Side-chain recognition between a minibinder and ADP-heptose–LPS heptosyltransferase 2

The starting design was an 80-residue minibinder of helices and strands, modelled against ADP-heptose–LPS heptosyltransferase 2 from Burkholderiales.

Target sequence: MPTLPSVSCDPARNCAIYISGGIGDGVLSMVFAQALAEQTGGTVSLLLTQKEPAQELFRSQPYVREVISLRTENGLRGWERISRVRQILADRAFDTLFFFTFRPHVALAARLAGIPRRIGFLRMHQPHFAALLTHRLWVRSKGTPHPDIYTWLPLLYAKAGYQCKPRYPSLVCNDSASSKAIQLCPPHSRTVGFGLNGSRPYKRYGGKAFAEVARILHARDSELRFVLVGGPDVQHIAQEMRASLPESIALLDTTQQVTNICDSHALIAHCSVFVSNDSMGMHIAVAHEIPTIGLFGATPVMRHVPWLHPIESAVKGDMAGIAPETVAEAIWQRLEEASPRALPTHPADRPQTGADNALLLK

Starting binder sequence: SSAARRAKVRRQLAAAVKSQFGLSPDAPSTVKSGVDDEGEDYLEARVPRPSGDLVVEVETWDVLDAIADGDFRPALASAR

A model of the two together, with the target as the first chain:
């Protein structure tokens, strides 16, 4: 009998997943965290390096047992950092640590904490880290895009004796955020969401460019609803978009009301089509099976993400090289292809019987 | 050899950023290192432009992987 399949079905298994990188990398990973949790007792713990409050989104997921921050402060480095991570890990008695991202200091800390199963990737030219992992997928990145999680994780799962069965939606909105989103953005069947966030100016399409997209779409269908989604740091972009459009074109600007990423998450779930800079909002929309237009100016285009329709700039490194007409046409095509999708409901209005769970999320 | 290796890594990052952004290889640039709140080493490439400095931050580990792989696309996709 293979021991890994019987061990992976043990409901007492205490599994954790390490994910580093930006919040978008975390969001992108959640469908795989869900798939692992479904095989390991229903929940997994996450070891994350993203900033607060970004980690709150992940804590809200029913398949997440605990979010553990591996952020350090005040210059912990070298052995002090490894020792701190080891101490954090030792307090939880994990039997398995899954590296969606490999970092040798975390892997060493996990070995020193006595975690018996350490599962991750290694590059072919870095064999000196081999002893840090118990289950290794040797990867050659040349000719294979990285981090292509949809390519690498299924192979890593198989190497460790797990199945990789992605299931959507891969994110669930919490009740507080859902209630707030209904108040701010009542259900509507033809909503175009504009994701204004971008971590750096070079990643941002900008308010004037988004305004021109909205103008073109409005000229084709004046009944479309336009929703602006983003946090406090992009309120000025929302204001620029408003100022660039006549008052006859309504914009539902939620940026002043959003207090955390969970709010943005719930608002994105209300959209029929989402257009976004290369940022976390793009991946949130994909997690809800929402057709998503992704705008790639200087960052490498992502081409193999489900529901994602990328547009690459004609001018390398410049978001302004993405013509608003091209964006509007891509949005229009998605609106005309739109299939019926259940509109979000207020948590208080949901059916209270268990019979409806067989109809949800299939 | 450590300082020379660090200088080469910085030059390779700067070249990759200029290439990705369609800039001249001869465009002036600086690269500095730092440590973020999580203790992660990062490299910051800065390229002056009339519209404002282009600033790209990448974890040092991702840069080293990109050099070893001969492909900066993953590191630039994860840039902050």
């Amino acid at each position: 009998m293979p021991t890994l399949p019987s061990v992976s079905c043990d409901p007492a298994r205490n599994c954790a997943i390490y994910i580093s990188g930006g919040i978008g990398d975390g969001v992108l990973s959640m469908v795989f965290a869900q798939a692992l949790a479904e095989q390991t007792g229903g929940t997994v713990s996450l070891l994350l390096t993203q900033k607060e409050p970004a980690q709150e989104l992940f804590r809200s997921q029913p398949y997440v047992r605990e979010v553990i921050s591996l952020r350090t402060e005040n210059g912990l480095r070298g052995w002090e950092r490894i020792s701190r991570v080891r101490q954090i890990l030792a307090d939880r008695a994990f039997d398995t640590l899954f590296f969606f991202t490999f970092r040798p200091h975390v892997a060493l800390a996990a070995r020193l904490a006595g975690i018996p199963r350490r599962i991750g990737f290694l590059r072919m030219h870095q064999p000196h880290f081999a002893a840090l992992l118990t289950h290794r997928l040797w990867v050659r990145s040349k000719g294979t895009p990285h981090p292509d999680i949809y390519t690498w994780l299924p192979l890593l799962y198989a190497k460790a004796g797990y199945q990789c069965k992605p299931r959507y939606p891969s994110l669930v909105c919490n009740d507080s955020a859902s209630s707030k989103a209904i108040q701010l953005c009542p259900p509507h069947s033809r909503t175009v969401g504009f994701g204004l966030n971008g971590s750096r100016p070079y990643k941002r399409y900008g308010g004037k460019a988004f305004a021109e997209v909205a103008r073109i779409l409005h000229a084709r269908d004046s009944e479309l609803r336009f929703v602006l989604v983003g946090g406090p740091d992009v309120q000025h972009i929302a204001q620029e978009m408003r100022a660039s459009l006549p008052e006859s074109i309504a914009l539902l600007d939620t940026t002043q009301q959003v207090t955390n990423i969970c709010d943005s998450h719930a608002l994105i779930a209300h959209c029929s089509v989402f257009v976004s800079n290369d940022s976390m909002g793009m991946h949130i929309a994909v997690a809800h099976e929402i057709p998503t237009i992704g705008l790639f100016g200087a960052t490498p285009v992502m081409r193999h993400v489900p529901w994602l329709h990328p547009i690459e700039s004609a001018v390398k490194g410049d978001m302004a090289g993405i013509a608003p007409e091209t964006v509007a046409e891509a949005i229009w095509q998605r609106l005309e292809e739109a299939s019926p999708r259940a509109l979000p409901t207020h948590p208080a209005d949901r059916p209270q019987t268990g019979a409806d769970n067989a109809l949800l999320l299939k | 050899s450590s300082a020379a290796r660090r200088a080469k890594v910085r030059r390779q990052l700067a070249a990759a950023v200029k290439s990705q952004f369609g800039l001249s290889p001869d465009a002036p640039s600086t690269v500095k290192s730092g440590v973020d709140d999580e203790g992660e080493d990062y490299l910051e490439a800065r390229v002056p432009r009339p519209s404002g400095d282009l600033v790209v931050e990448v974890e040092t580990w991702d840069v080293l992987d990109a050099i070893a792989d001969g492909d900066f696309r993953p590191a630039l996709a994860s840039a902050r």

The binder faced an arginine-rich surface, and its Glu38, Glu40, Asp41, Glu57, Glu59, Asp62, Asp65 and Asp69 formed salt bridges there. Among the nonpolar contacts, binder Phe21, Leu54 and Val56 gathered around target Tyr202, binder Trp61 lay against target Arg103, Pro104 and Phe129, and the third helix rested on target Pro300. All structures and shifts in binding described here came from computation, and none was checked by experiment. Each mutant was compared with its parent, the best design up to that point.

1. The mutation p.Ser78Arg greatly increased predicted affinity. In the binder's third helix, serine had only grazed target Asp25. Arginine formed a salt bridge with it and hydrogen-bonded to the backbone and side chain of target Ser20, apparently outweighing the nearby like charge of target Arg103. This mutant became the parent.

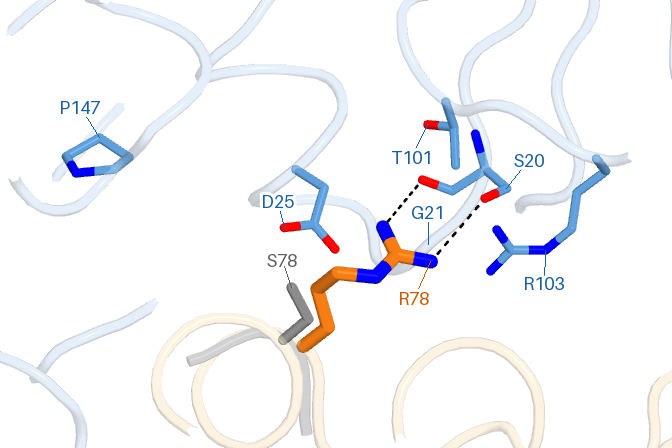
The p.Ser78Arg site, with the old side chain gray, the new one orange, and target residues including Ser20, Asp25 and Arg103 blue. Dashes in these pictures mark polar contacts in a single prediction; only those that persist from model to model count as bonds in the text.

2. With p.Asp69Glu, predicted affinity was essentially unchanged. Either acid, in the second helix, formed a salt bridge with target Arg123 and hydrogen bonds with target Ser141. The longer side chain shifted some packing toward target His125, but the preserved polar contacts probably mattered more. The parent was kept.

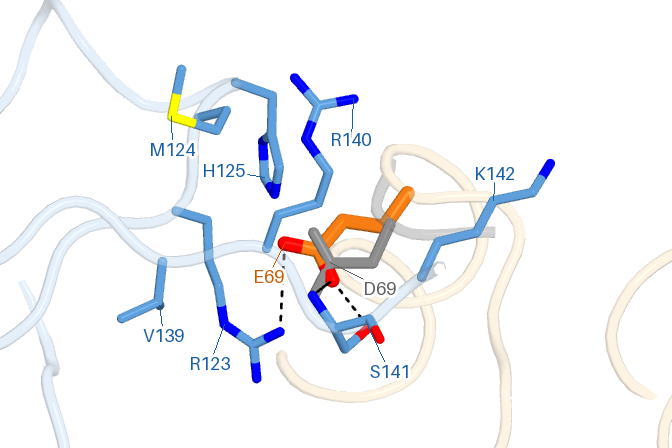
The p.Asp69Glu site with target Arg123, His125, Arg140 and Ser141.

3. The mutant carrying p.Val55Ala and p.Ala77Glu was much less likely to bind, by the model. Shortening Val55 in the third strand removed most of its packing against target Arg200. Binder Glu77 still met target Pro300, but placed a charge beside that nonpolar ring. Either change could have been responsible.

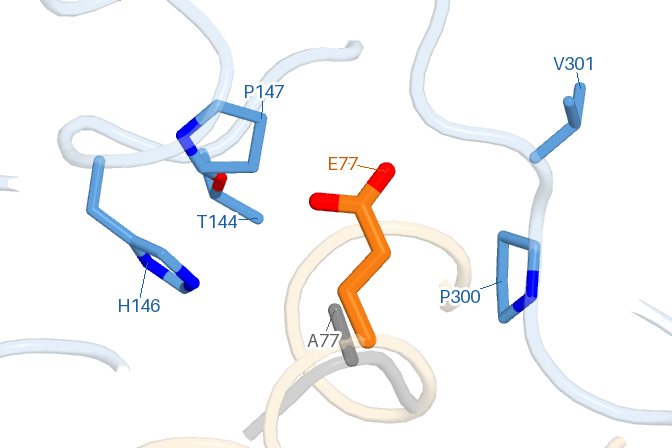
The p.Ala77Glu site with target His146, Pro147 and Pro300.

4. Combining p.Glu38Tyr with p.Arg49Ser, both in loops, decreased predicted affinity. Tyrosine lay against target Thr49, Gln50, Lys51 and Arg71, but gave up the glutamate's salt bridge to the last of these. Binder residue 49 had no lasting target contact in either form. Hydrogen bonds from binder Gly39, Asp65 and Arg73 also disappeared, and the decrease could not be assigned to one mutation.

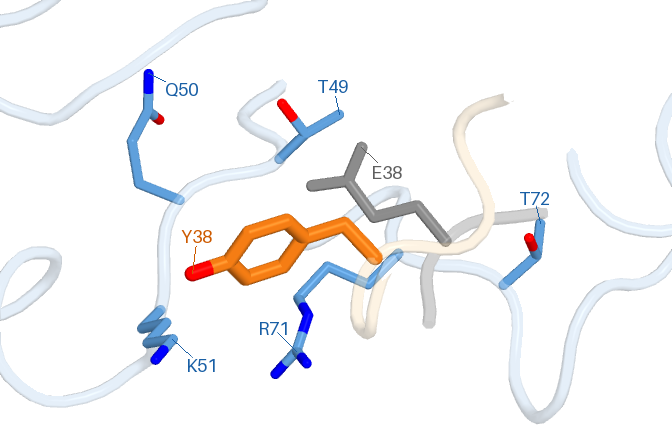
The p.Glu38Tyr site with target Thr49, Gln50, Lys51 and Arg71.

5. Predicted affinity fell sharply with p.Asp71Gln. This loop aspartate had sat against target Ser141 and Lys142, where its negative charge may have complemented the lysine. The mutant could not be placed reliably on the target, so there were no new contacts to test that explanation.

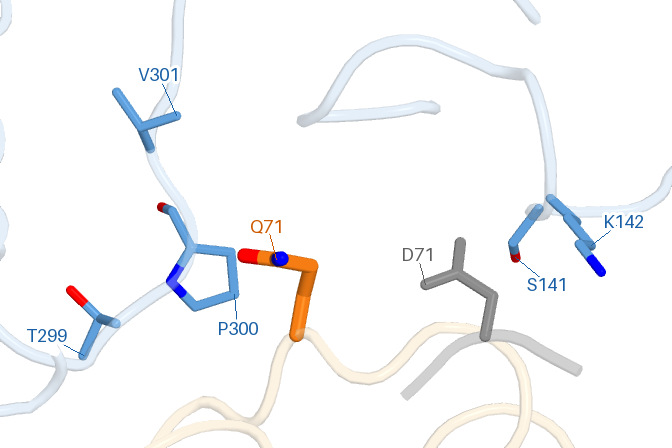
The p.Asp71Gln mutant laid onto the parent's pose, with target Ser141, Lys142 and Pro300.

6. Together, p.Asp36Ala and p.Arg78Leu produced a large decrease in predicted affinity. Binder residue 36, in the first strand, made no persistent contact before or after. Leucine at position 78 touched target His146 but could not reproduce the arginine's bonds to target Ser20 and Asp25. That loss was the likelier cause, although binder Glu38 also lost its salt bridge to target Arg71.

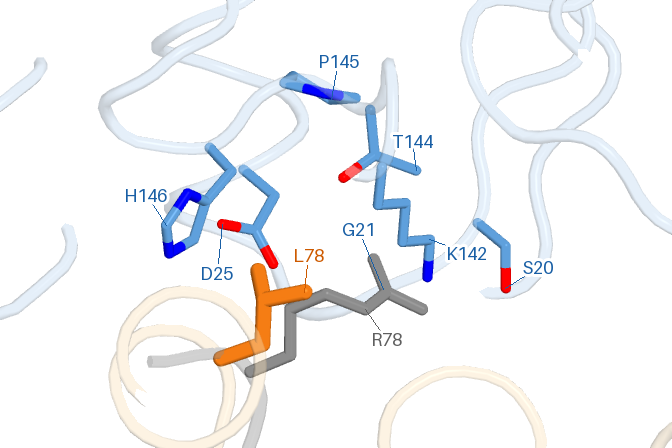
The p.Arg78Leu site with target Ser20, Asp25 and His146.

7. The pair p.Phe21Leu and p.Leu76Val made binding far less likely, by the model. In the first helix, the phenyl ring had spanned target Tyr202, Ala298 and Gly317, whereas leucine reached only the alanine. Binder Val76 stayed against target Pro300. Lost aromatic packing was a plausible explanation, though both side chains had shrunk at once.

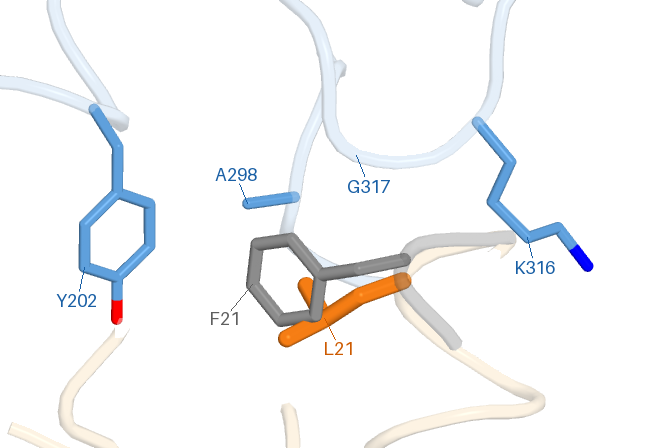
The p.Phe21Leu site with target Tyr202, Ala298 and Gly317.

8. Introducing p.Trp61Glu with p.Pro74Leu strongly decreased predicted affinity. The second-helix tryptophan had covered target Phe102, Arg103, Pro104, Gln126 and Phe129, a largely nonpolar patch that glutamate scarcely reached and probably suited poorly. In the third helix, leucine exchanged the proline's packing against target Ser141 for glancing contacts and may have altered the backbone. The two effects were not separated.

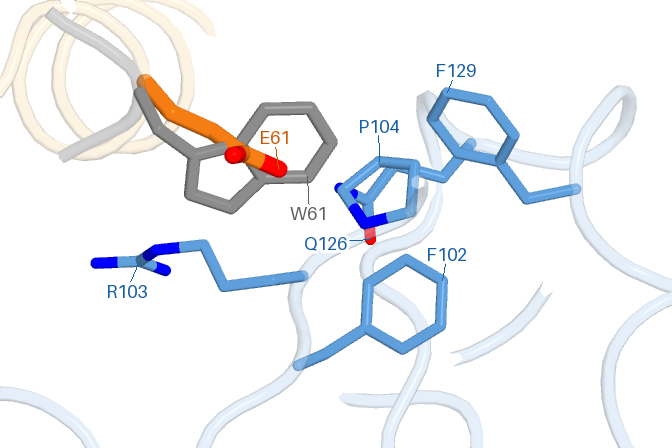
The p.Trp61Glu site with target Phe102, Arg103, Pro104 and Phe129.

9. For p.Glu59Phe with p.Asp69Lys, predicted affinity dropped steeply. In the parent, these acids had paired with target Arg103 and Arg123, respectively. No trustworthy arrangement emerged for the mutant, but removing one negative charge and reversing another would be expected to match those arginines poorly.

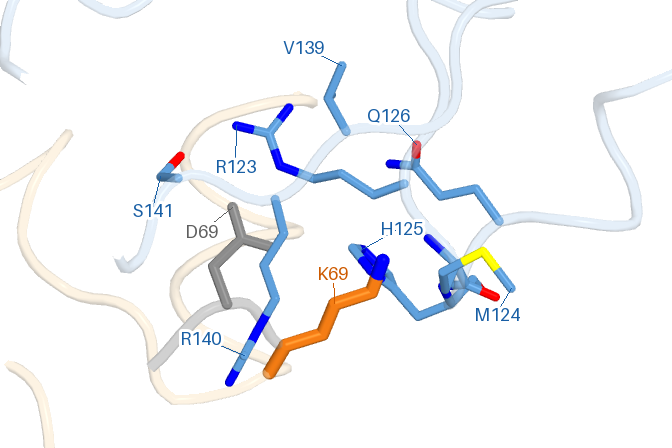
The p.Asp69Lys site, with the mutant laid onto the parent's pose beside target Arg123, Arg140 and Ser141.

10. The p.Arg78His mutant was far less likely to bind, by the model. Histidine hydrogen-bonded to target Asp25, but the salt bridge and the bonds to target Ser20 were gone. Taken with serine and leucine at this position, it suggested that the site favored both the reach and the charge of arginine.

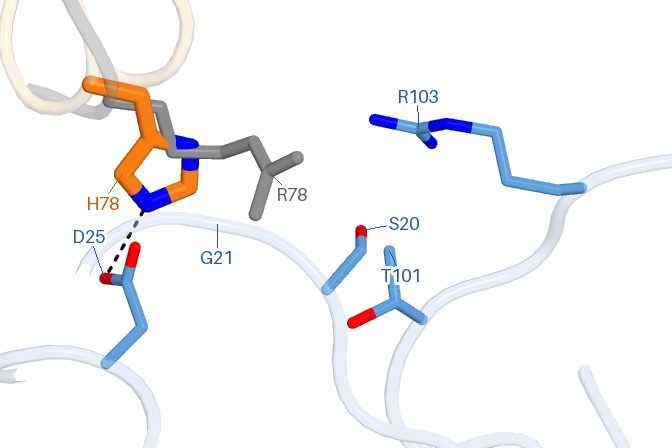
The p.Arg78His site with target Ser20, Asp25 and Arg103.

11. Pairing p.Glu38Asn with p.Leu76Phe increased predicted affinity. Binder residue 38 gave up its salt bridge with target Arg71 and settled against target Thr49. Its neighbor Asp37 switched its own salt bridge from target Arg71 to target Lys51 and gained a backbone hydrogen bond to the arginine. Binder Phe76 met target Pro300 as leucine had, perhaps more favorably, since aromatic rings stack well on proline. Neither mutation could be credited alone, and both passed into the new parent.

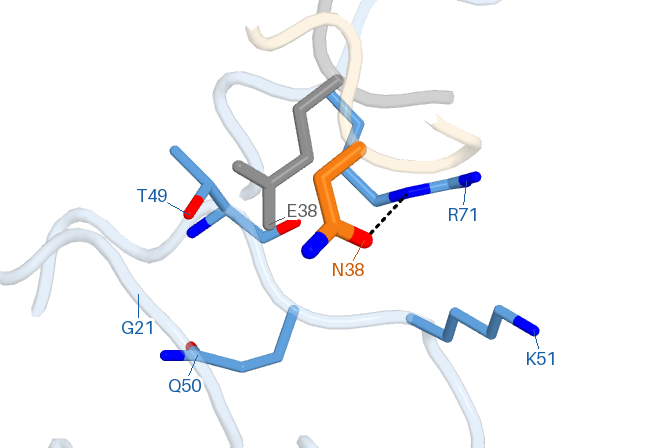
The p.Glu38Asn site, with the old binder laid onto the new pose beside target Thr49, Lys51 and Arg71.

12. The mutation p.Val56Ala caused a large fall in predicted affinity. Valine in the third strand had pressed against target Tyr202, which alanine only brushed. The binder shifted, and its Asp37 lost packing against target Lys51, suggesting that this small hydrophobic contact helped position the wider interface.

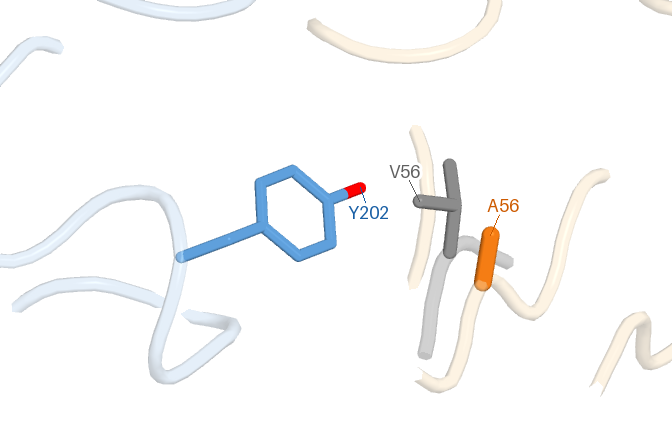
The p.Val56Ala site with target Tyr202.

13. With p.Arg73Tyr, the design was less likely to bind, by the model. The third-helix arginine had hydrogen-bonded to the backbone of target Ser141, Thr144 and Pro145. Tyrosine lay against target His146 and Pro300 and bonded to the backbone of target Val301, which seemingly did not make up for the guanidinium group's hold on the loop.

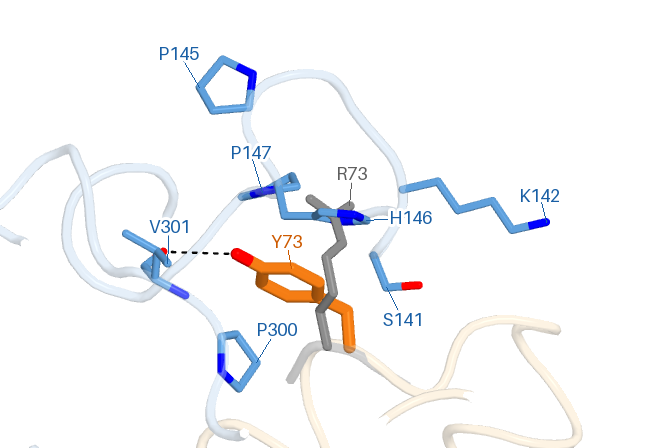
The p.Arg73Tyr site with target Ser141, Pro145, His146, Pro300 and Val301.

14. The mutation p.Trp61Leu left predicted affinity about level, and the parent was retained. Leucine kept contact with target Arg103 but not with target Pro104 or Phe129, so the contacts alone did not explain the tolerance. The result implied that the eighth mutant had suffered from the glutamate's charge or from p.Pro74Leu, more than from losing the indole ring.

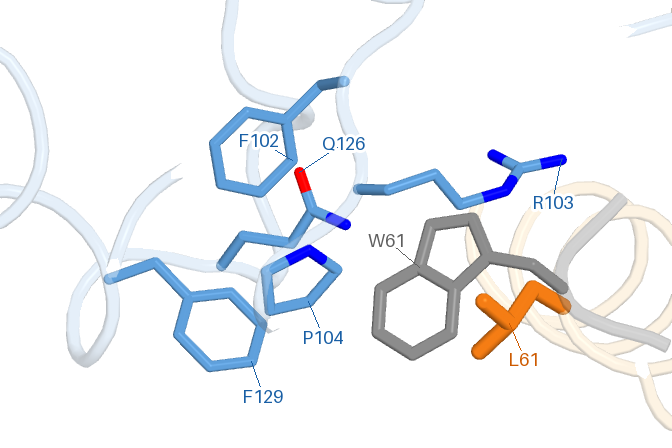
The p.Trp61Leu site with target Arg103, Pro104 and Phe129.

The best design overall was the eleventh mutant, which carried p.Glu38Asn, p.Leu76Phe and p.Ser78Arg. Its interface was modelled with confidence, and its predicted affinity was far above that of the starting design.

Final binder sequence: SSAARRAKVRRQLAAAVKSQFGLSPDAPSTVKSGVDDNGEDYLEARVPRPSGDLVVEVETWDVLDAIADGDFRPAFARAR

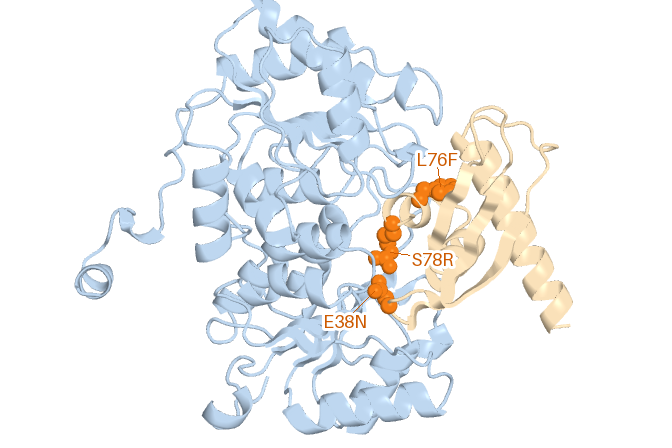
The whole final complex, with the target pale blue, the binder pale orange, and side chains that differ from the start as orange spheres.

The predictions favored an acidic binder face opposite the target's basic residues, including Asp71 and either aspartate or glutamate at position 69. They also favored arginine at binder position 78, reaching target Ser20 and Asp25, and at position 73, bonding to the target's loop backbone. Hydrophobic packing against target Tyr202 appeared to rest on binder Val56 and probably Phe21. Binder position 61 accepted tryptophan or leucine, while Asn38 and Phe76 were favored as a pair. The changes to avoid, by the model, were replacing either arginine, neutralizing Asp71 and trimming Val56. Double mutants argued less directly against shrinking Phe21 or Val55, removing the acids at 59 and 69, and adding acids at 61 or 77.